# Mutating a nanobody against Nep1/mra1

The target is Nep1/mra1 from Anaeramoeba flamelloides.

Target sequence: MTTSMKRKRTRNKKNEKGVIVVLENASLETIKIDNRNELLNFDSHKKILAKKGEDISKARPDIVHLSLLALLDSPLNKSGKLRIYIHTQKNILIEVNPTIRLPRTFKRFAGLMVSLLNKRSIYVSESEEVLLRIINNPVTQYFPPKSKVYHCSYKSEKLVDLTDFIPIVQKNPTVYVIGAMPHGSLNIDWADETISVSEYSLSTQATCARLCFAYEKFFGIV

Starting nanobody, numbered sequentially along the chain: QVQLQESGGGLVQAGGSLRLSCAASGRTSSLYAMGWFRQAPGKEREFVATINLGGGSTYYTDSVKGRFTISRDNAKNTVYLQMNSLKPDDTAVYYCAALEEWLDYPGVLHLYDYWGQGTQVTVSS

Folding the sequences together gives this model.
């Protein structure tokens, strides 16, 4: 480490000590309305969904939006210790650059997602930093070696207090899988364990915020 | 409420130049960036160039880099697109657009808050 390049601190921290969150079963798909692609969502498209006989409770991309805001705005993310992947119901895998400033309102978020789903990447410019990218499945190929994968599910009998849990498990790279859907449960057969982080049923956003806060305490981030 | 008015379009021979203008009126103090998109017949509207109104940073799509220059006159609430070395592929309706939030992904048209009615640019071979 010599004169012009003092340290690659941020890269080293992310690779060795970071936390990975995978938002699973996310509702992110387009629907074509009058020659325009829109992000399929219950509030805007319930008449069309009812006409087609489809289960309209599934079309909840707002859950993904709120959960991403909780993750990206967290001190954990701003300190460079968080990696985020989104896996959709349509088997699309999205890599999220931690530096993205996500739109605050759902309409703008929906427009950004339509652009991503159509063009497969969102750049600052065509030849510069990628902020969102559709990448190849499976997500497990992107995890550090010896990663331990925990599926967060309210239904799990293994209730953990994150403040006690994290010091024990953070000896390995850790991955948390959180369902990004309004109801139901997931079977994540590639998870090492399924845990519950609260006696109460939490929204995806609340679970993300709780996880980030517990990790912030563990890392001493304020 | 912001209104955008484009001008400067027209017919030009390949290799020629045009300068587009976009004047903003109304509540222009809320604007963070202004820029240009274009739409050829039968194609999607695509990003061309944008400028941050505060710091003056500029962004261009690859196909226009080195040929087009975006600039601003903050006193007149106007941005300009100087288009040099025009090619037939540059033929399109050019739309002025304005954005009230920070500019991280200039090519995502759904994020722009205000739009002009467009001005036709036709480049003959």
């Amino acid at each position: 480490m010599t004169t012009s390049m003092k340290r690659k601190r941020t890269r080293n921290k992310k690779n060795e000590k970071g936390v990975i969150v995978v938002l699973e079963n996310a509702s992110l798909e387009t629907i074509k309305i009058d020659n325009r692609n829109e992000l399929l969502n219950f509030d805007s498209h319930k008449k069309i969904l009812a006409k087609k006989g489809e289960d309209i409770s599934k079309a909840r991309p707002d859950i993904v939006h709120l959960s991403l805001l909780a993750l990206l705005d967290s001190p954990l993310n701003k300190s460079g210790k968080l990696r985020i992947y989104i896996h959709t119901q349509k088997n699309i895998l999205i890599e999220v650059n931690p530096t993205i400033r996500l739109p605050r309102t759902f309409k703008r978020f929906a427009g950004l997602m339509v652009s991503l789903l159509n063009k497969r990447s969102i750049y600052v410019s065509e030849s510069e930093e990628v902020l969102l990218r559709i990448i190849n499945n499976p997500v497990t190929q992107y995890f550090p070696p010896k990663s331990k994968v925990y599926h967060c599910s309210y239904k799990s009998e293994k209730l953990v207090d994150l403040t006690d849990f994290i010091p024990i498990v953070q000896k390995n790279p850790t991955v948390y899988v959180i369902g990004a859907m309004p109801h139901g449960s997931l079977n994540i057969d590639w998870a090492d364990e399924t845990i519950s982080v609260s006696e109460y049923s939490l929204s995806t956003q609340a679970t993300c915020a709780r996880l980030c806060f517990a990790y912030e305490k563990f890392f001493g981030i304020v | 409420q912001v209104q955008l008015q484009e001008s400067g379009g027209g017919l030009v021979q390949a290799g020629g130049s045009l300068r587009l203008s976009c004047a903003a009126s109304g509540r222009t103090s809320s604007l963070y960036a202004m820029g240009w998109f274009r739409q050829a017949p039968g194609k999607e509207r695509e990003f061309v160039a944008t400028i941050n109104l505060g710091g003056g940073s500029t962004y261009y799509t690859d196909s226009v880099k080195g040929r087009f220059t975006i600039s601003r006159d903050n006193a007149k609430n106007t941005v300009y697109l100087q288009m040099n070395s025009l090619k037939p592929d540059d033929t399109a309706v050019y739309y002025c657009a304005a954005l009230e939030e920070w500019l991280d992904y200039p090519g995502v048209l759904h994020l722009y808050d205000y739009w002009g009615q467009g001005t036709q640019v036709t480049v003959s071979s």

Every structure and binding outcome here comes from computation rather than experiment.

## Trial 1: A33G and Y59P

With A33G and Y59P applied, predicted binding is enhanced. Binder position 33, in CDR1, makes no steady contact as either residue. In CDR2, Y59 has none either, but proline packs against the target's loop residues S125 and E126. In the binder's CDR3, D104 gains backbone hydrogen bonding with target S125, and P106 packs against the same serine. The compact proline may let this loop settle closer, though the two mutations share the credit. Both carry forward into the parent, the best design so far.

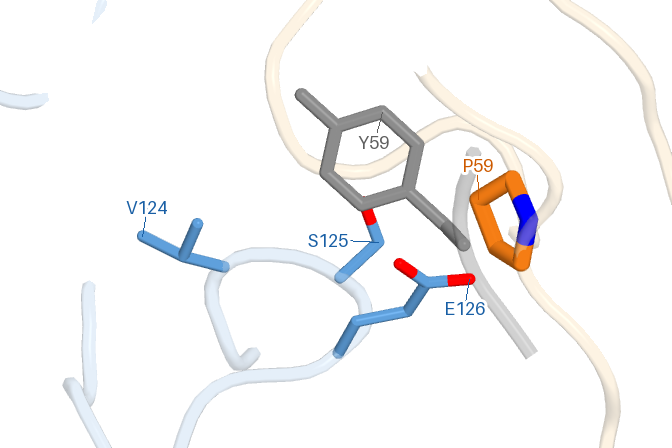
Y59P beside target V124, S125 and E126, with the old side chain gray, the new one orange and target residues blue. Dashes in these pictures mark polar contacts in a single prediction; the discussion ignores those that don't recur across predictions.

## Trial 2: G55S and V108I

With G55S and V108I, the binder is predicted to hold the target more firmly. Position 55, in CDR2, has no lasting contact before or after. In CDR3, V108 lies against the target's helical L112 and S115, while isoleucine rests on L112. Binder Y105 also picks up packing with target P103. A slightly larger hydrophobic side chain may suit the leucine, but its effect cannot be separated from that of G55S. Both are kept.

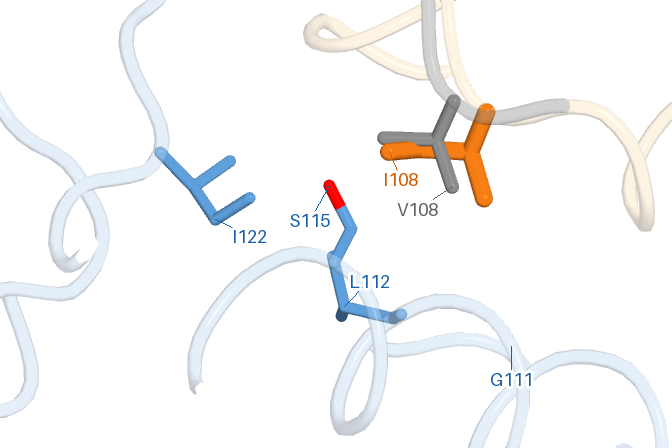
V108I with target G111, L112, S115 and I122.

## Trial 3: P106L and D113R

Judged against the parent, the modelled hold of the P106L and D113R variant is far looser. Both positions lie in CDR3. Leucine trades proline's packing on target S125 for a backbone hydrogen bond. D113 forms a salt bridge with target R108, whereas arginine only grazes it and brings a like charge. Binder E101 loses its bridge to R108 too. New contacts with target R101 and S115 evidently do not compensate, and the parent stays.

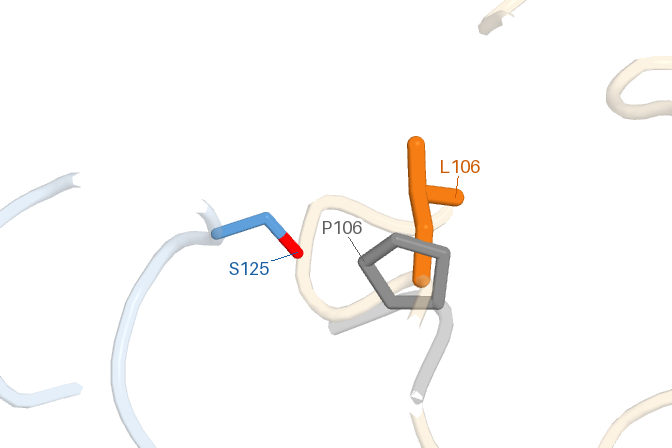
P106L beside target S125.

## Trial 4: Y105I

Y105I is predicted to be strongly destabilizing for binding. In the parent, this CDR3 tyrosine packs among target I100, P103, L112, I122 and L131 and hydrogen-bonds to the backbone of target R101. With isoleucine, no reliable bound arrangement emerges. The shorter side chain probably cannot span this hydrophobic patch, and it has no hydroxyl to offer. Tyrosine remains.

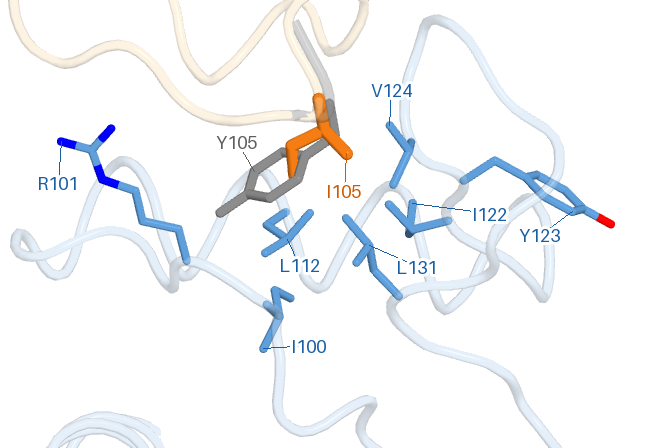
Y105I among target I100, R101, L112, I122, Y123, V124 and L131.

## Trial 5: S57R and P59Y

Computed binding after S57R and P59Y is much weaker. In CDR2, S57 hydrogen-bonds to target E126, but arginine hardly reaches that glutamate despite its opposite charge. Tyrosine at 59 packs on E126 while giving up proline's contact with target S125. Two bulky residues may be too much beside this loop, although either could be chiefly responsible. Neither is kept.

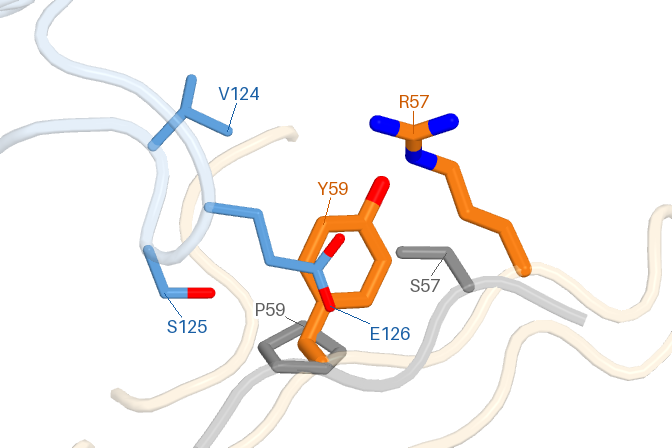
P59Y and S57R near target V124, S125 and E126.

## Trial 6: H110N

Variant H110N is predicted to enhance affinity. The CDR3 histidine packs against G111 in the target's helix. Asparagine preserves that contact and adds a hydrogen bond to the backbone of target K107. Glycine leaves the helix backbone accessible, and a small amide seems well suited to reach it. This lone mutation earns the credit and joins the parent.

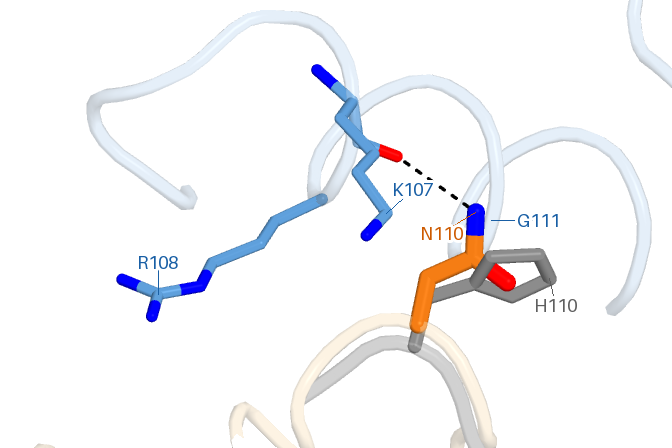
H110N with target K107, R108 and G111.

## Trial 7: Y105F and I108Q

With Y105F and I108Q applied, predicted binding is sharply reduced. The model cannot place this binder on the target with confidence. Phenylalanine retains the ring of Y105 but lacks the hydroxyl, the likely partner of the target's R101 backbone. Glutamine puts a polar group where I108 packs on target G111 and L112. Either could be costly, so the pair does not prove that the hydroxyl is essential. Both are dropped.

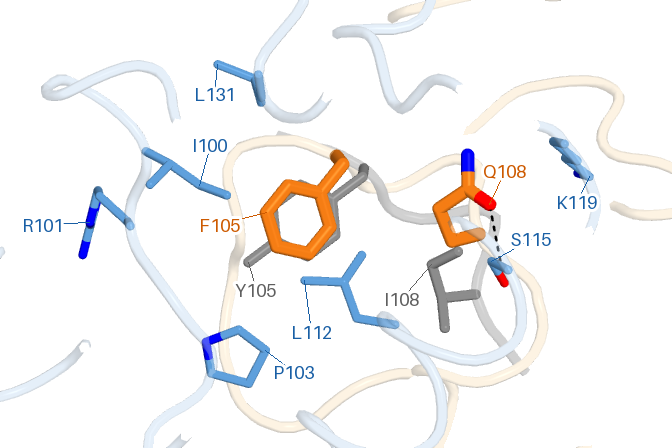
Y105F and I108Q with target I100, R101, P103, L112, S115, K119 and L131.

## Trial 8: P106Q

With P106Q, the binder is expected to hold the target far less firmly. Proline's packing on target S125 gives way to a backbone hydrogen bond, and binder D104 gains one to that serine as well. However, the binder's framework residue E44 loses its contacts with target R36 and N37. Leucine showed the same exchange at 106, suggesting that proline's ring and its restraint on CDR3 matter more than an added bond. Proline stays.

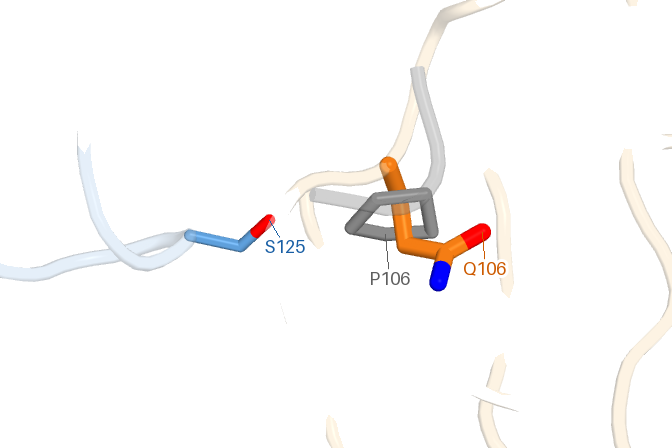
P106Q beside target S125.

## Trial 9: Y32E

Compared with the parent, the Y32E variant has a firmer predicted hold. Neither residue at this CDR1 position touches the target steadily. Elsewhere, binder E44 loses a hydrogen bond to the backbone of target N37, and binder E101 loses its salt bridge with target R108. The contacts do not explain the gain. Y32E carries forward.

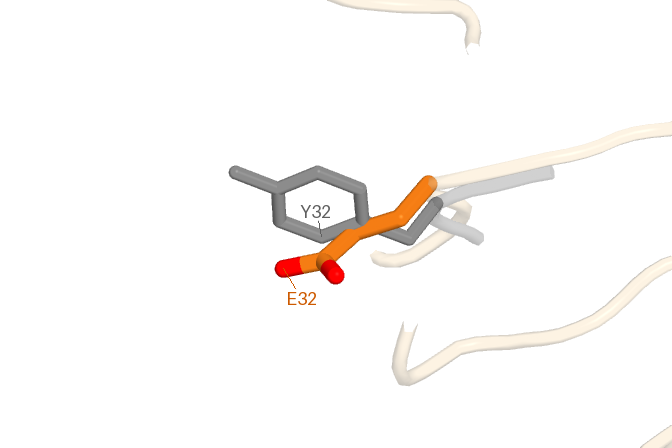
Y32E, with no target residue close enough to be drawn.

## Trial 10: P59L and L111I

Together, P59L and L111I are modelled as strongly destabilizing for binding. Leucine at 59 packs on target S125 but no longer on E126. In CDR3, isoleucine at 111 still lies against target R108, as leucine does. Yet binder N110 loses its bond to the target's K107 backbone, binder I108 leaves target G111, and binder E44 leaves target R36. Altered side-chain shapes may disturb these other contacts, but neither mutation can be singled out. The parent is unchanged.

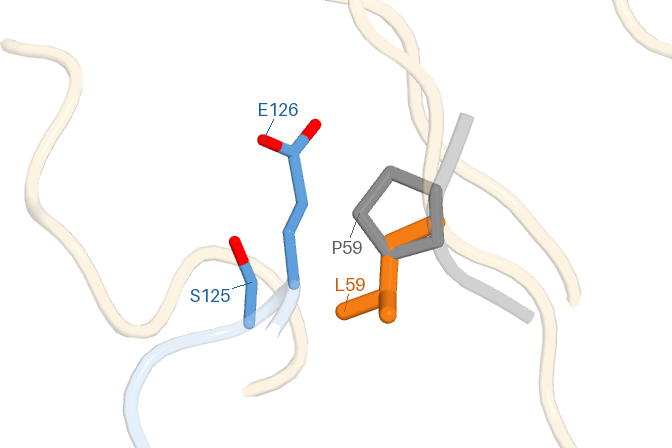
P59L beside target S125 and E126.

## Trial 11: L111Q

Predicted binding after L111Q is weaker. Glutamine replaces leucine's packing on target R108 with a hydrogen bond to that residue's backbone, and binder E44 loses its bond to target N37. Arginine has a long hydrocarbon stem, and covering it with leucine appears to be worth more than the new polar contact. Leucine is retained.

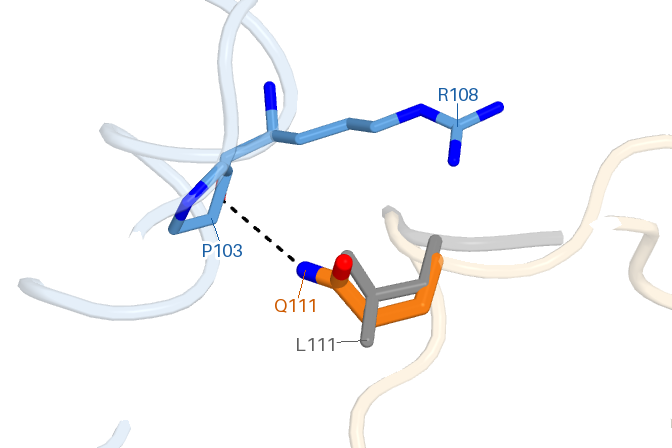
L111Q with target P103 and R108.

## Trial 12: Y105S

Variant Y105S is predicted to lower affinity greatly. No trustworthy docked structure is found. Serine has a hydroxyl, but it is probably too short to reach the target's R101 backbone or to cover the hydrophobic patch around target L112, I122 and L131, as tyrosine does. The parent keeps Y105.

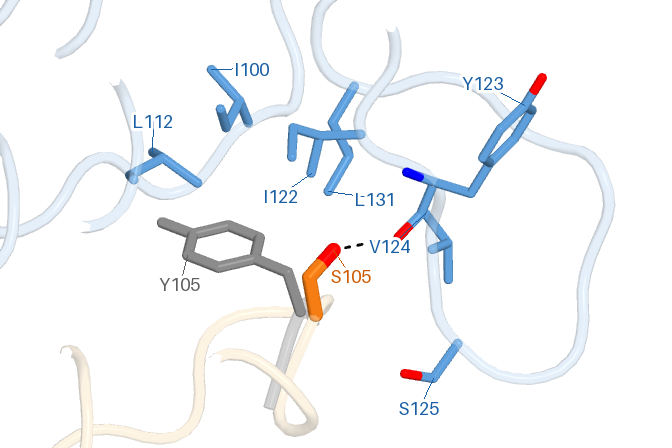
Y105S among target I100, L112, I122, Y123, V124, S125 and L131.

## Trial 13: P59I

With P59I applied, modelled binding is reduced. Isoleucine packs on target S125 and E126 just as proline does, but binder P106 loses its packing on S125. The bulkier side chain may nudge the loop that CDR2 and CDR3 both touch. The mutation is set aside.

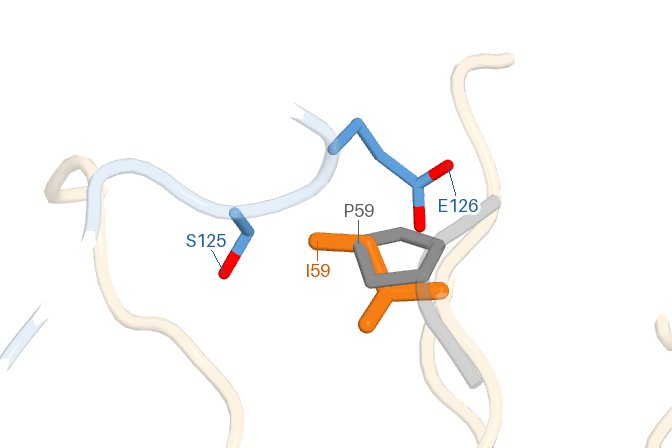
P59I beside target S125 and E126.

## Trial 14: P59A

With P59A, the binder is predicted to hold the target about as firmly as the parent does. Alanine keeps the contact with target E126 and gives up the one with S125. This suggests that small size matters more at binder position 59 than proline's rigidity. With no clear gain, proline remains.

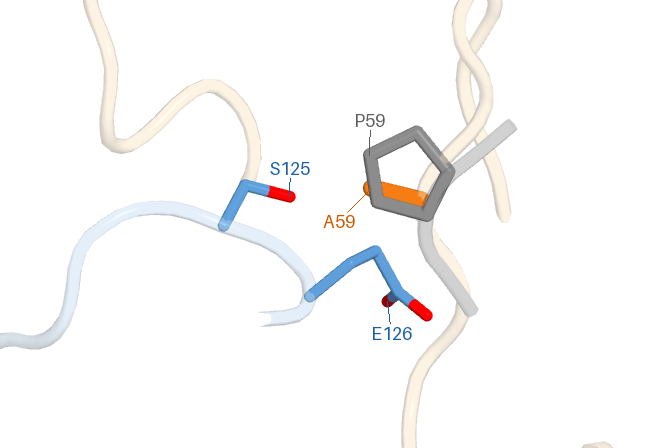
P59A beside target S125 and E126.

## Trial 15: P59N

Set against the parent, the P59N variant's computed hold is looser. Asparagine hydrogen-bonds to target S125 in place of proline's packing on S125 and E126, and the backbone of binder G42 gains a bond to target N35. These bonds may not repay the lost packing and the cost of stripping water from an amide. P59N is not kept.

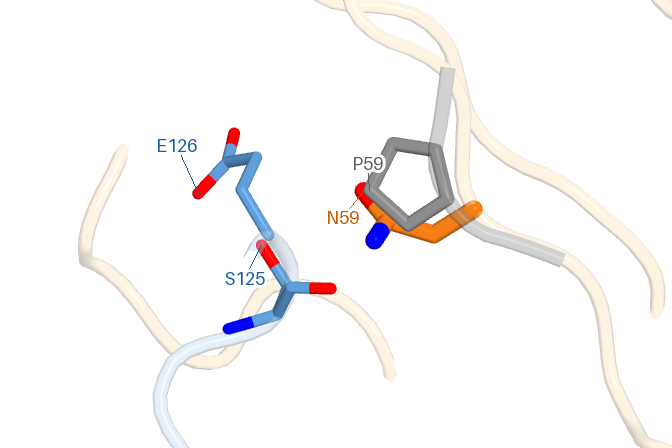
P59N beside target S125 and E126.

## Trial 16: W102D and D104N

The predicted effect of W102D and D104N on binding is strongly destabilizing. In CDR3, aspartate at 102 packs and forms a salt bridge with target R101, replacing tryptophan's backbone hydrogen bond. D104 packs on target V124 and pairs backbone to backbone with S125. Asparagine instead bonds to the backbones of target T99 and R101 and packs on R101 and L131.

The binder shifts position, bringing its E101 against target P103 and R104, while its E44 leaves target R36 and N37 and its P59 leaves S125. The new contacts seem to come at the expense of a better overall fit. Neither mutation is kept.

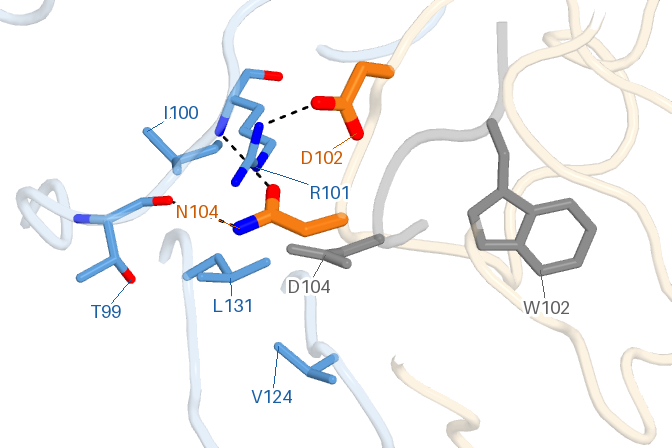
D104N and W102D with target T99, I100, R101, V124 and L131.

## The final design

The best design is the parent established in trial 9, carrying Y32E, A33G, G55S, Y59P, V108I and H110N. It is predicted to bind far better than the starting nanobody, and its interface is modelled with confidence.

Final sequence: QVQLQESGGGLVQAGGSLRLSCAASGRTSSLEGMGWFRQAPGKEREFVATINLGSGSTPYTDSVKGRFTISRDNAKNTVYLQMNSLKPDDTAVYYCAALEEWLDYPGILNLYDYWGQGTQVTVSS

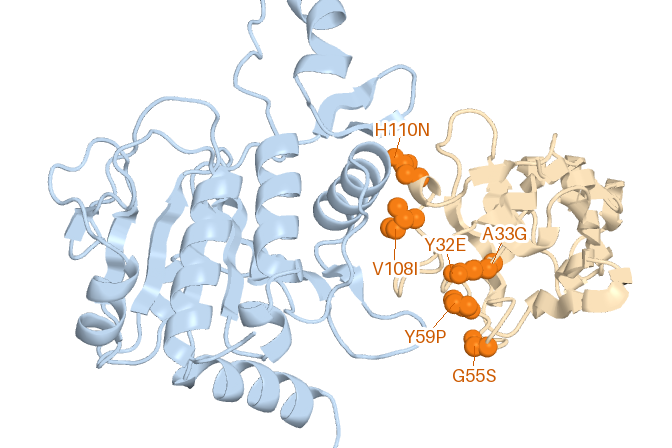
The whole final complex, with the target pale blue, the binder pale orange and side chains that differ from the start as orange spheres.

## What this target wants from a binder

The predictions favor an interface centered on CDR3, with tyrosine at binder position 105 covering target I100, P103, L112, I122 and L131 and bonding to the R101 backbone. Along the target's helix, they favor hydrophobic I108 against G111, L112 and S115, the small amide of N110 at the K107 backbone, L111 on R108, and acidic D113 opposite that arginine.

At the target's V124 to E126 loop, the preferred binder has D104 pairing with the backbone, proline at 106, and compact proline or alanine at 59. Binder E101, W102 and L103 gather around target R101, while framework E44 meets target R36 and N37.

The predictions argue against replacing binder Y105 or P106, adding bulk at 59, or exchanging packing for a hydrogen bond at 59 or 111. They also disfavor a positive charge facing target R108 and changes at binder 102 and 104 that shift the pose, though these were tried only as paired mutations.